Designing a nanobody against UPF0145 protein HNQ94_002528

The target is HNQ94_002528, a protein of the UPF0145 family, and the sequence used here may represent a single domain of it. Its site lies almost entirely on β-strands, including the stretch from position 16 to position 26 and strands nearer the C-terminus.

Target sequence: MIISTGEHVPGYEIKEVKGPAVGLTVRARGLGKDITASIKGLMGGEIKQYAEMLEEARKEAMDRMTANAQQMGADAIIAFRFDSGNISSNMSEIVAYGTAVTLEKKQ

Starting nanobody: QVQLQESGGGLVQAGGSLRLSCAASGNLSGVLWIGWYRQAPGKEREFVASIVGRDFIIYADSVKGRFTISRDNAKNTVYLQMNSLKPEDTAVYYCAVLIADPSRGGEQVEYWGQGTQVTVSS

Folding the sequences together gives this model.
Amino acid sequence: MIISTGEHVPGYEIKEVKGPAVGLTVRARGLGKDITASIKGLMGGEIKQYAEMLEEARKEAMDRMTANAQQMGADAIIAFRFDSGNISSNMSEIVAYGTAVTLEKKQ
Amino acid sequence: QVQLQESGGGLVQAGGSLRLSCAASGNLSGVLWIGWYRQAPGKEREFVASIVGRDFIIYADSVKGRFTISRDNAKNTVYLQMNSLKPEDTAVYYCAVLIADPSRGGEQVEYWGQGTQVTVSS
Repeated sequence: MIISTGEHVPGYEIKEVKGPAVGLTVRARGLGKDITASIKGLMGGEIKQYAEMLEEARKEAMDRMTANAQQMGADAIIAFRFDSGNISSNMSEIVAYGTAVTLEKKQ
Repeated sequence: QVQLQESGGGLVQAGGSLRLSCAASGNLSGVLWIGWYRQAPGKEREFVASIVGRDFIIYADSVKGRFTISRDNAKNTVYLQMNSLKPEDTAVYYCAVLIADPSRGGEQVEYWGQGTQVTVSS
């Protein structure tokens, strides 16, 4: 699966737009808001553990988005973005999303 | 649980316009995208248009410039304005939504309407 932050894939033309590809990882609410308060009380090792957890969450969201696009028969995801949002009052989310497309080579 | 009800389909002459509506009800927290797909007889279902998150809009190339997706959050309704209609636009149009369910770890669930027939005569 090719992933691009732009609207084009170099060397390819878009054959068909399949729809939105989306992958989500859920975190307890306050992950973004409480980081500053938590940092005041953390030791350096605790901060590194937290950063690693966030990196794993982003990778999981991307993997789910990729699986979603694969089920649609897509070759690529263009206009790829991460976003954060609210699913509920107590839970935040990391969302990976983009436009799932099929490709054909340029001549 | 989410329920989707499409309306606004019908018979129209080529070059004409229709506006489809999709009224959404139920628990709408966690909506990731809402949009439109269509299926012509003997063909696979194909993507038409969607709104992702708050304001990211995607169109299929075949409808770009002719169709406009929009929504009214106060009414929980999504619209598809279809202009310059062609016989090739003849299909059953389905409203669909993807929801992340926080009670199931963010499991993504698709909900579909029953569809509304659009017929474009030459």

Numbering runs sequentially along each chain and follows no antibody scheme. All structures here are computed, and each mutation's effect is inferred from the modelled interface, with nothing measured.

In the starting model, the nanobody's W33, F47, S50, V52 and I58 gather around target P20, while its third binding loop, CDR3, reaches target V22, L24 and I87. Each mutant is built on, and compared with, the best design so far, called the incumbent.

1. What does G105→D, which adds a negative charge to CDR3, do to binding? Prediction: affinity is essentially unchanged. The glycine only grazes target V26 and R64. The aspartate forms a salt bridge with R64 but also sits near the like-charged target E60, so attraction and repulsion may cancel. The starting design remains the incumbent.

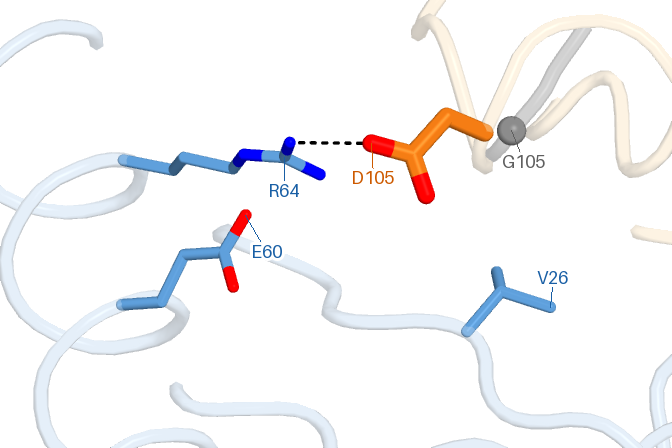
G105→D beside target V26, E60 and R64, with the old side chain in gray, the new one in orange and target residues in blue. Only one of the repeated predictions is pictured each time, with dashes for its possible hydrogen bonds; the text follows the consensus of the predictions, so the two can differ.

2. How does Q108→E, an amide-to-acid swap in CDR3, fare? Prediction: affinity decreases sharply. The glutamine hydrogen-bonds to the backbone of target V22 and L24, whereas the mutant cannot be placed on the target with confidence. Glutamate has nearly the same shape but lacks the amide's hydrogen-bond donor, which pairing with this backbone probably requires. Q108 stays.

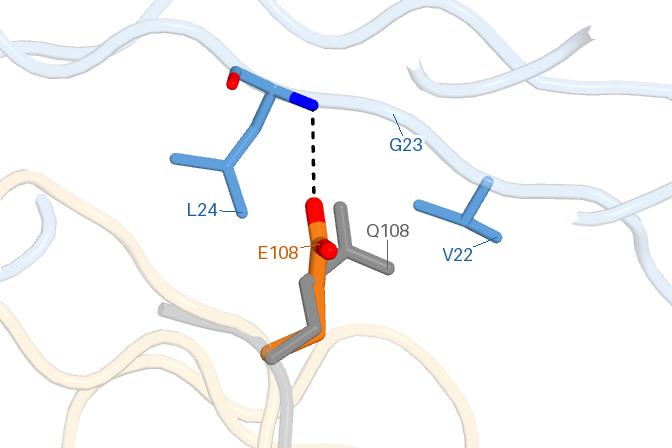
Q108→E with target V22, G23 and L24.

3. What follows from L32→Y, which puts an aromatic ring in CDR1? Prediction: binding weakens greatly. The leucine rests against target V22, one aliphatic side chain on another. With tyrosine, no reliable arrangement of the complex emerges, perhaps because the long, rigid ring does not fit the same space. The leucine is kept.

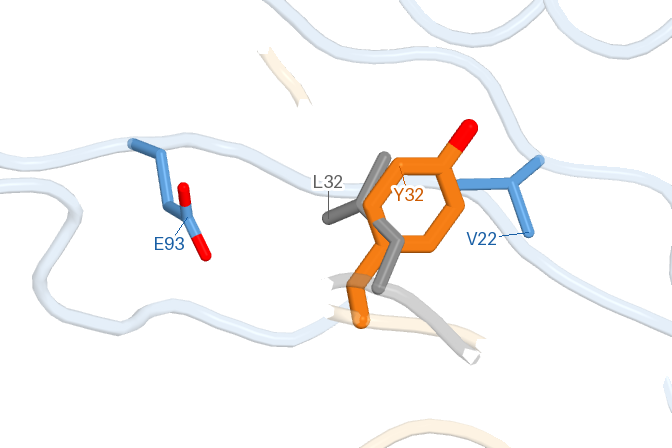
L32→Y overlaid on the earlier design's pose, near target V22 and E93.

4. What is the effect of I58→S, a small polar replacement in CDR2? Prediction: a large decrease in affinity. The isoleucine lies across target P20 and T99, and the serine mutant has no dependable docking position. Serine probably offers too little nonpolar surface to cover the proline ring and its neighbour. The mutation is dropped.

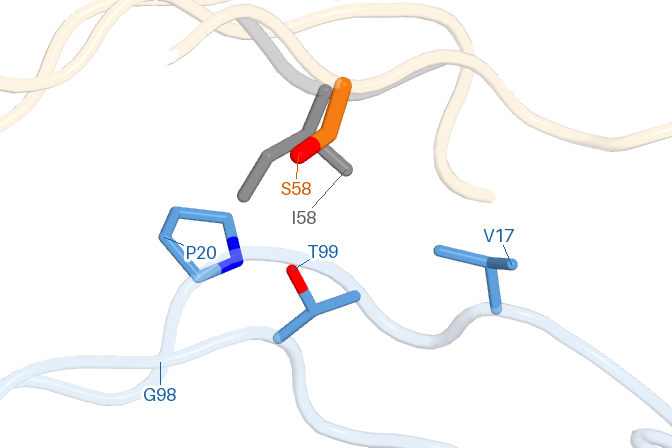
I58→S superimposed on the earlier design's pose, with target V17, P20, G98 and T99.

5. And A100→G, which removes one methyl group from CDR3? Prediction: this weakens binding severely. The alanine touches target L24, and with glycine the model loses confidence in the complex. So small a contact hardly accounts for so large a change, and glycine's flexibility may also unsettle the loop. The starting design is still the incumbent.

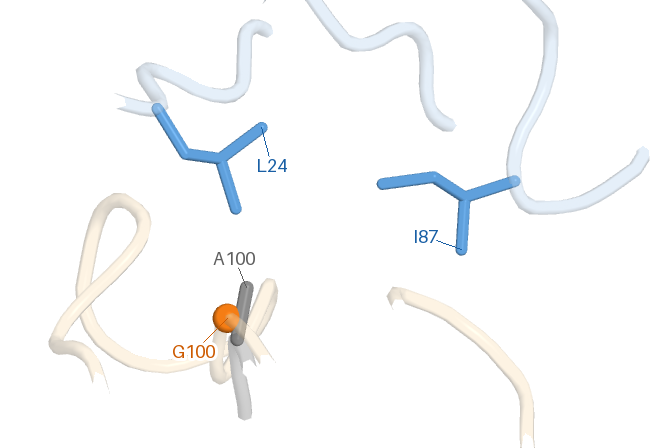
A100→G with target L24 and I87.

6. What happens with G106→F, which gives a CDR3 glycine an aromatic side chain? Prediction: affinity increases. The glycine merely skims target L24 and V26, while phenylalanine presses against both and reaches I87 and M91 too. Covering this hydrophobic patch plausibly outweighs the accompanying loss of packing between nanobody A100 and target L24. This mutant becomes the incumbent.

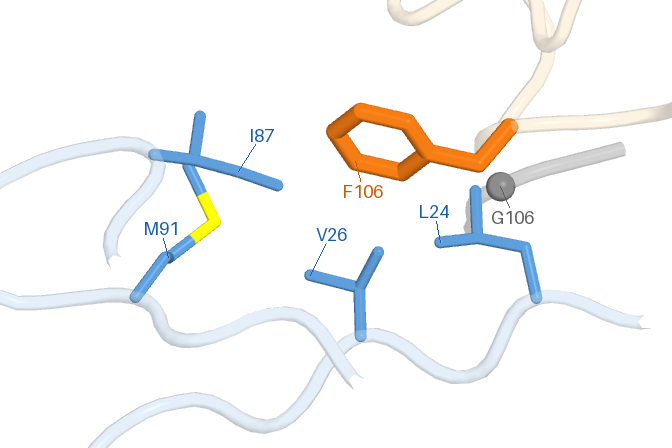
G106→F among target L24, V26, I87 and M91.

7. How does F56→R, a ring exchanged for a positive charge in CDR2, compare? Prediction: binding is about as strong as before. The phenylalanine packs against target Y97. Arginine preserves that contact, also touches target A79 and hydrogen-bonds to its backbone. These additions may only repay the cost of ordering a flexible, charged side chain. The incumbent keeps F56.

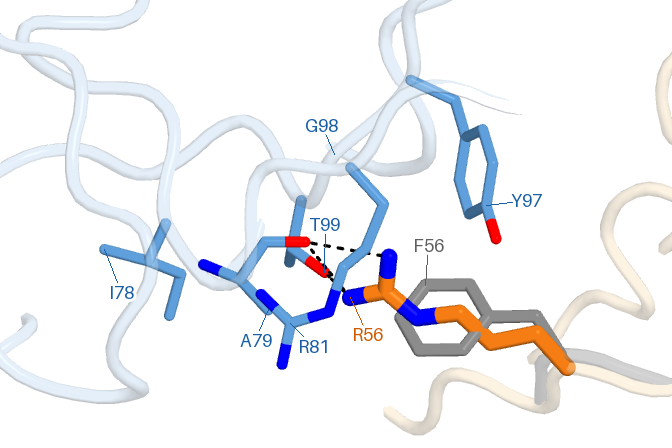
F56→R with target residues including A79, R81, Y97 and T99.

8. What comes of L98→I, a switch between isomers in CDR3? Prediction: affinity falls steeply. In the incumbent the leucine only brushes target V22, yet the isoleucine mutant finds no trustworthy pose. The contacts do not explain this. Isoleucine branches closer to the backbone and might disturb the loop's shape, but that is conjecture. L98 is retained.

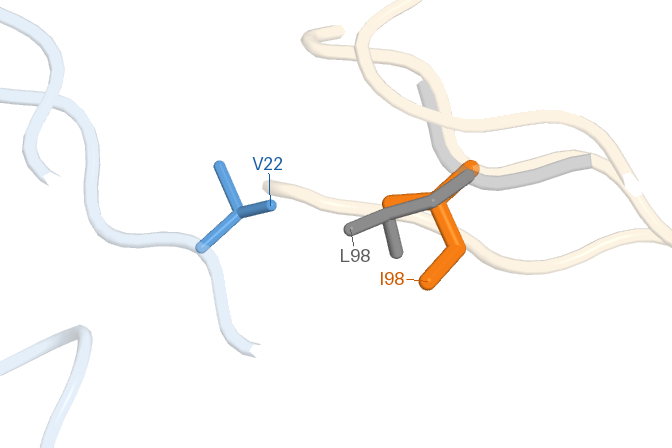
L98→I placed on the earlier design's pose, beside target V22.

9. Where does I58→N, which puts an amide in CDR2, leave the design? Prediction: with much weaker binding. Isoleucine's packing on target P20 and T99 gives way to a complex too uncertain to interpret. Asparagine is closer to isoleucine in size than serine is, so their shared result suggests that this position needs hydrophobic character. The isoleucine stays.

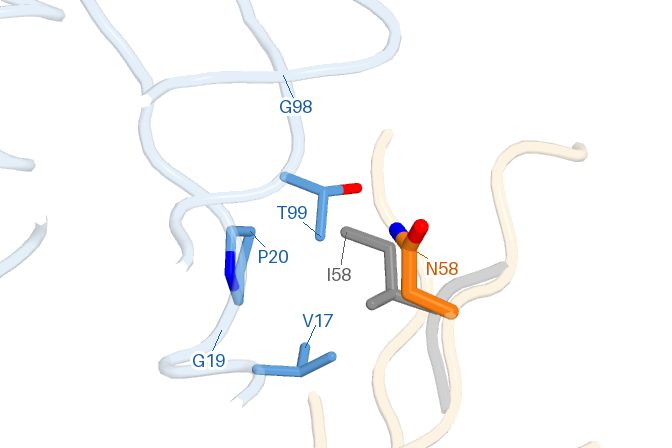
I58→N overlaid on the earlier design's pose, with target V17, G19, P20, G98 and T99.

10. What about L32→F in CDR1? Prediction: affinity decreases drastically. Leucine sits on target V22, but with phenylalanine the nanobody's placement becomes unclear. Phenylalanine is tyrosine without the hydroxyl, so the ring's size or shape is the likelier obstacle in both mutants. The incumbent is unchanged.

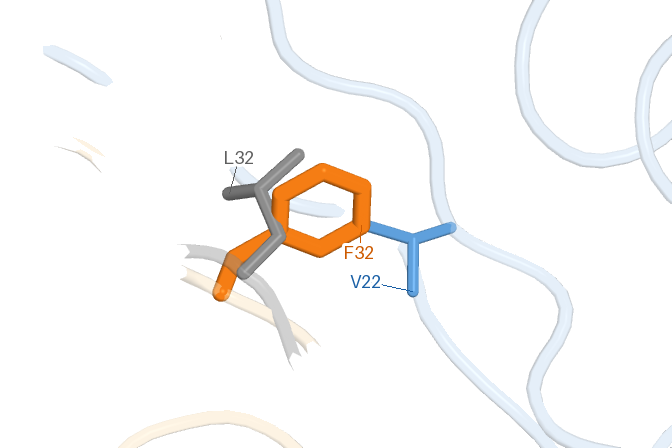
L32→F superimposed on the earlier design's pose, next to target V22.

11. How does F106→I, an aromatic-to-aliphatic change in CDR3, turn out? Prediction: it weakens binding. Isoleucine still meets target L24 and V26 and picks up R64, but it no longer reaches I87 or M91. Nanobody Q108 also loses both hydrogen bonds to the target backbone. The broader ring appears to span the patch better and may help seat the rest of the loop. F106 is kept.

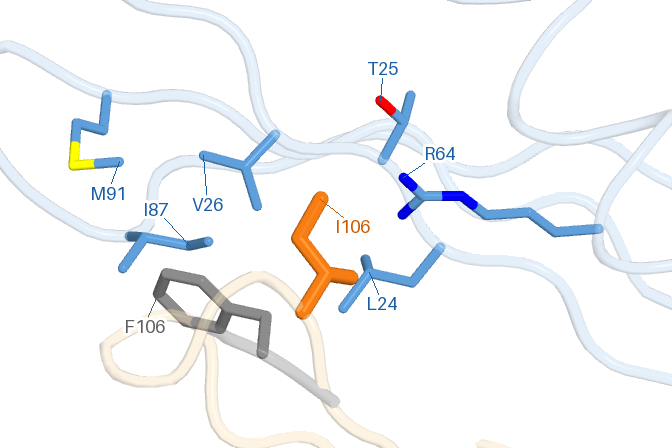
F106→I with target residues including L24, V26, R64, I87 and M91.

12. What does G53→R, which adds a long, positive side chain to CDR2, bring? Prediction: binding strengthens. The glycine has no consistent contact with the target. Arginine forms salt bridges with target D83 and E93 and lies against V95 and Y97. Its two-part chemistry seems well matched here, with a charged tip for the acids and a hydrocarbon stem for nonpolar surface. The new incumbent carries both R53 and F106.

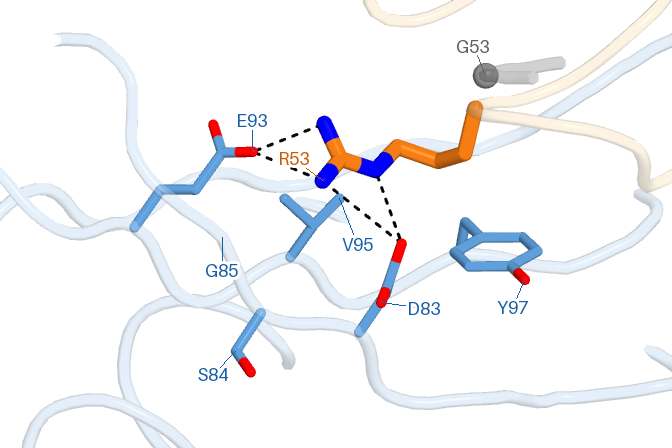
G53→R with target residues including D83, E93, V95 and Y97.

13. What results from L98→D, which places an acid in CDR3? Prediction: affinity stays roughly level. Leucine's faint contact with target V22 disappears, aspartate finds no lasting partner, and nanobody Q108 loses its hydrogen bond to target L24. Position 98 seems to contribute little directly. The contrast with isoleucine remains unexplained, though that mutant was built before R53 was added. The incumbent stands.

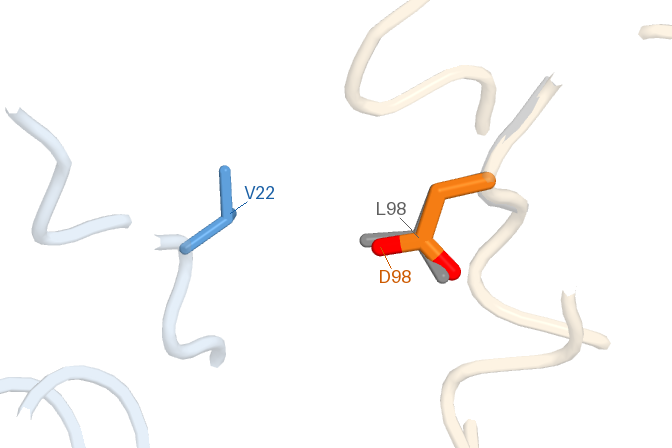
L98→D beside target V22.

14. How does R54→K, one basic residue for another in CDR2, affect the design? Prediction: there is no appreciable change in affinity. In the incumbent, R54 forms a salt bridge with target D83, whereas lysine makes no persistent contact. That bridge looks dispensable, possibly because nanobody R53 already pairs with the same acid. R54 remains.

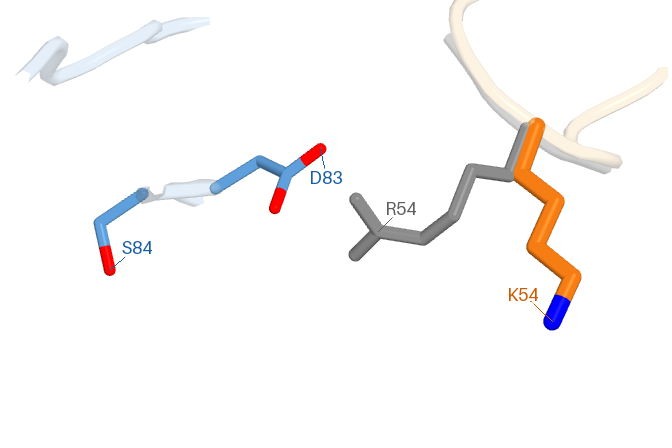
R54→K near target D83 and S84.

15. What is the outcome of Q108→L, a nonpolar substitution in CDR3? Prediction: binding weakens dramatically. Leucine's side chain cannot make glutamine's hydrogen bonds to the backbone of target V22 and L24, and the model settles on no credible complex. Together with the glutamate mutant, this suggests that the amide itself matters, even with R53 and F106 present. The glutamine is kept.

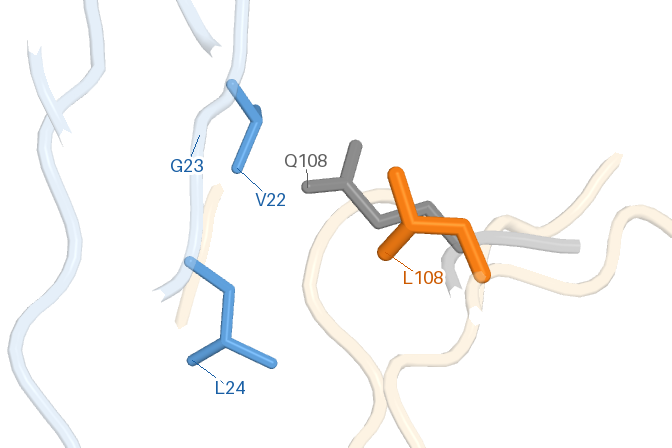
Q108→L placed on the earlier design's pose, with target V22, G23 and L24.

16. What happens when A100→L enlarges a CDR3 side chain? Prediction: affinity decreases. The alanine now touches target L24 only lightly, while leucine packs against both L24 and I87. However, nanobody Q108 loses its hydrogen bond to target V22, so the extra bulk may shift the loop. Alanine does better than both the smaller and the larger replacement, and it stays.

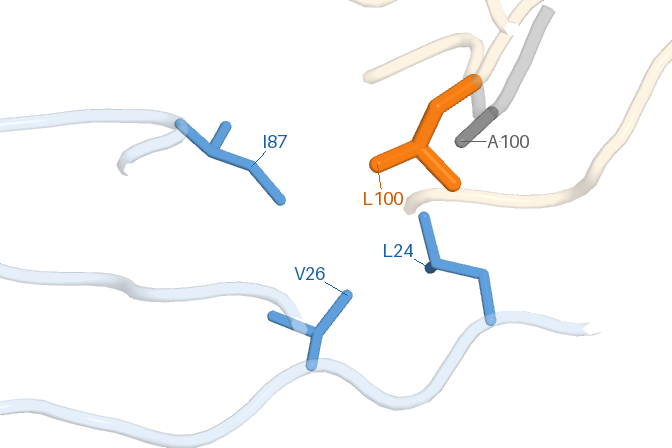
A100→L with target L24, V26 and I87.

17. And L98→F, which introduces a ring into CDR3? Prediction: binding neither strengthens nor weakens noticeably. Phenylalanine makes fuller contact with target V22 than leucine does, and nanobody L32 gains contact with target L24. Since both aspartate and phenylalanine are tolerated on this incumbent, packing at position 98 appears to count for little. The mutation is not carried forward.

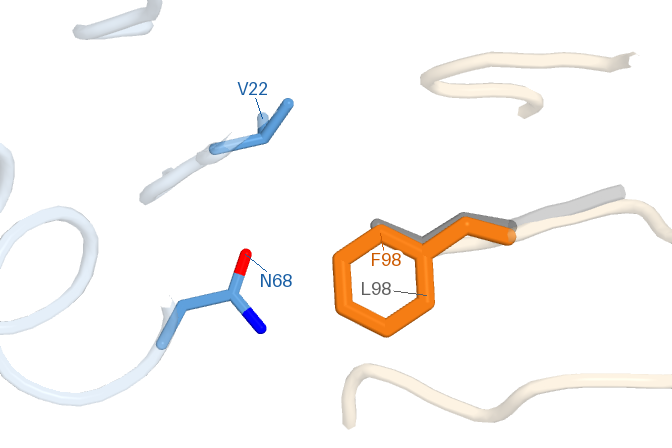
L98→F near target V22 and N68.

18. How does L32→W, a two-ring side chain in CDR1, fare? Prediction: affinity drops a long way. Leucine's contact with target V22 is replaced by an unresolved binding arrangement. Tryptophan thus behaves like tyrosine and phenylalanine, supporting the inference that this spot has no room for an aromatic ring. L32 stays in the incumbent.

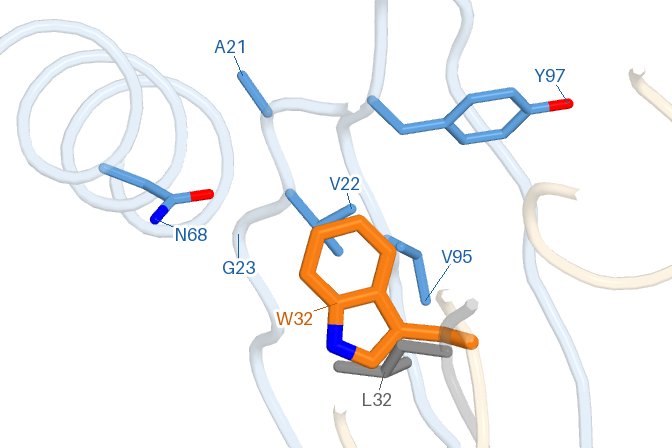
L32→W overlaid on the earlier design's pose, with target residues including V22, N68, V95 and Y97.

19. What does S50→M, a longer and less polar residue in CDR2, do? Prediction: binding weakens. Serine and methionine both contact target P20, so the added length gains no new partner. Meanwhile nanobody Q108 loses its hydrogen bonds to both target V22 and L24. Methionine may push the nanobody slightly out of position, with the cost appearing elsewhere in the interface. The serine is retained.

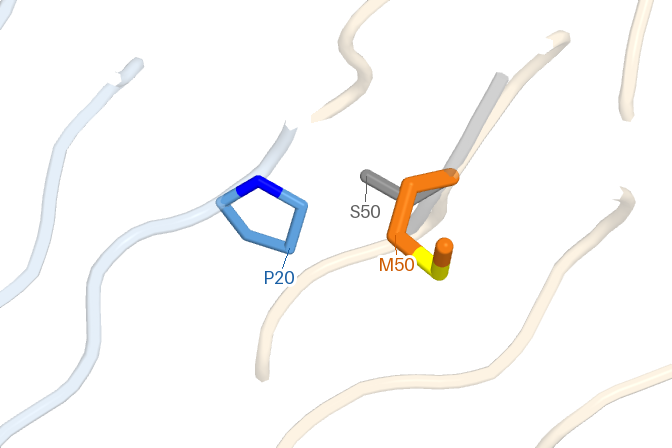
S50→M beside target P20.

The best design overall is the mutant from trial 12, carrying G53→R and G106→F. It is predicted to bind far more strongly than the starting nanobody, and its interface is modelled with confidence.

Final nanobody: QVQLQESGGGLVQAGGSLRLSCAASGNLSGVLWIGWYRQAPGKEREFVASIVRRDFIIYADSVKGRFTISRDNAKNTVYLQMNSLKPEDTAVYYCAVLIADPSRGFEQVEYWGQGTQVTVSS

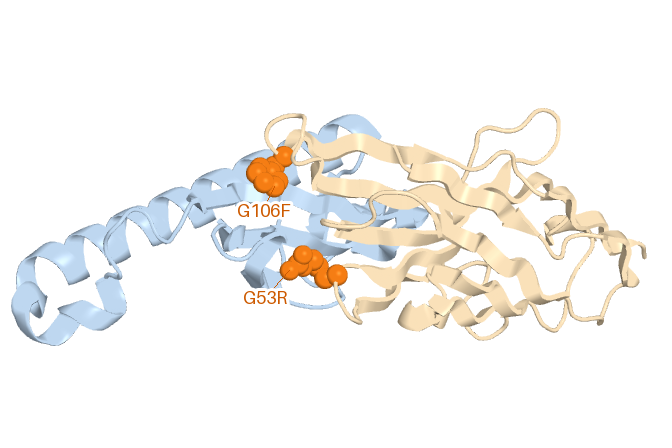
The whole final complex, with the target in pale blue, the nanobody in pale orange and the side chains that differ from the start as orange spheres.

What does this target want from a binder? The predictions favor a close, largely hydrophobic fit along its strands. Around target P20, that means hydrophobic I58 and small S50 on the nanobody, alongside W33, F47 and V52, which were not varied. Target V22 is best met by leucine at nanobody position 32, and the backbone of V22 and L24 by the amide of Q108. Alanine is the preferred size at nanobody position 100.

Both predicted gains come from replacing a glycine with a side chain suited to nearby target surface. Phenylalanine at position 106 covers the hydrophobic patch of target V26, I87 and M91. Arginine at position 53 pairs with target D83 and E93 while packing against V95 and Y97. Nanobody positions 54, 56 and 105 accept the replacements tried without predicted benefit, as does position 98 apart from isoleucine.

The predictions argue against aromatic rings at 32, polar residues at 58, glutamate or leucine at 108, glycine at 100, isoleucine at 98 or 106, and extra bulk at 50 or 100. They also counsel against judging a mutation by its new contacts alone, since those can bring nothing or come at the expense of Q108's hydrogen bonds to the target backbone.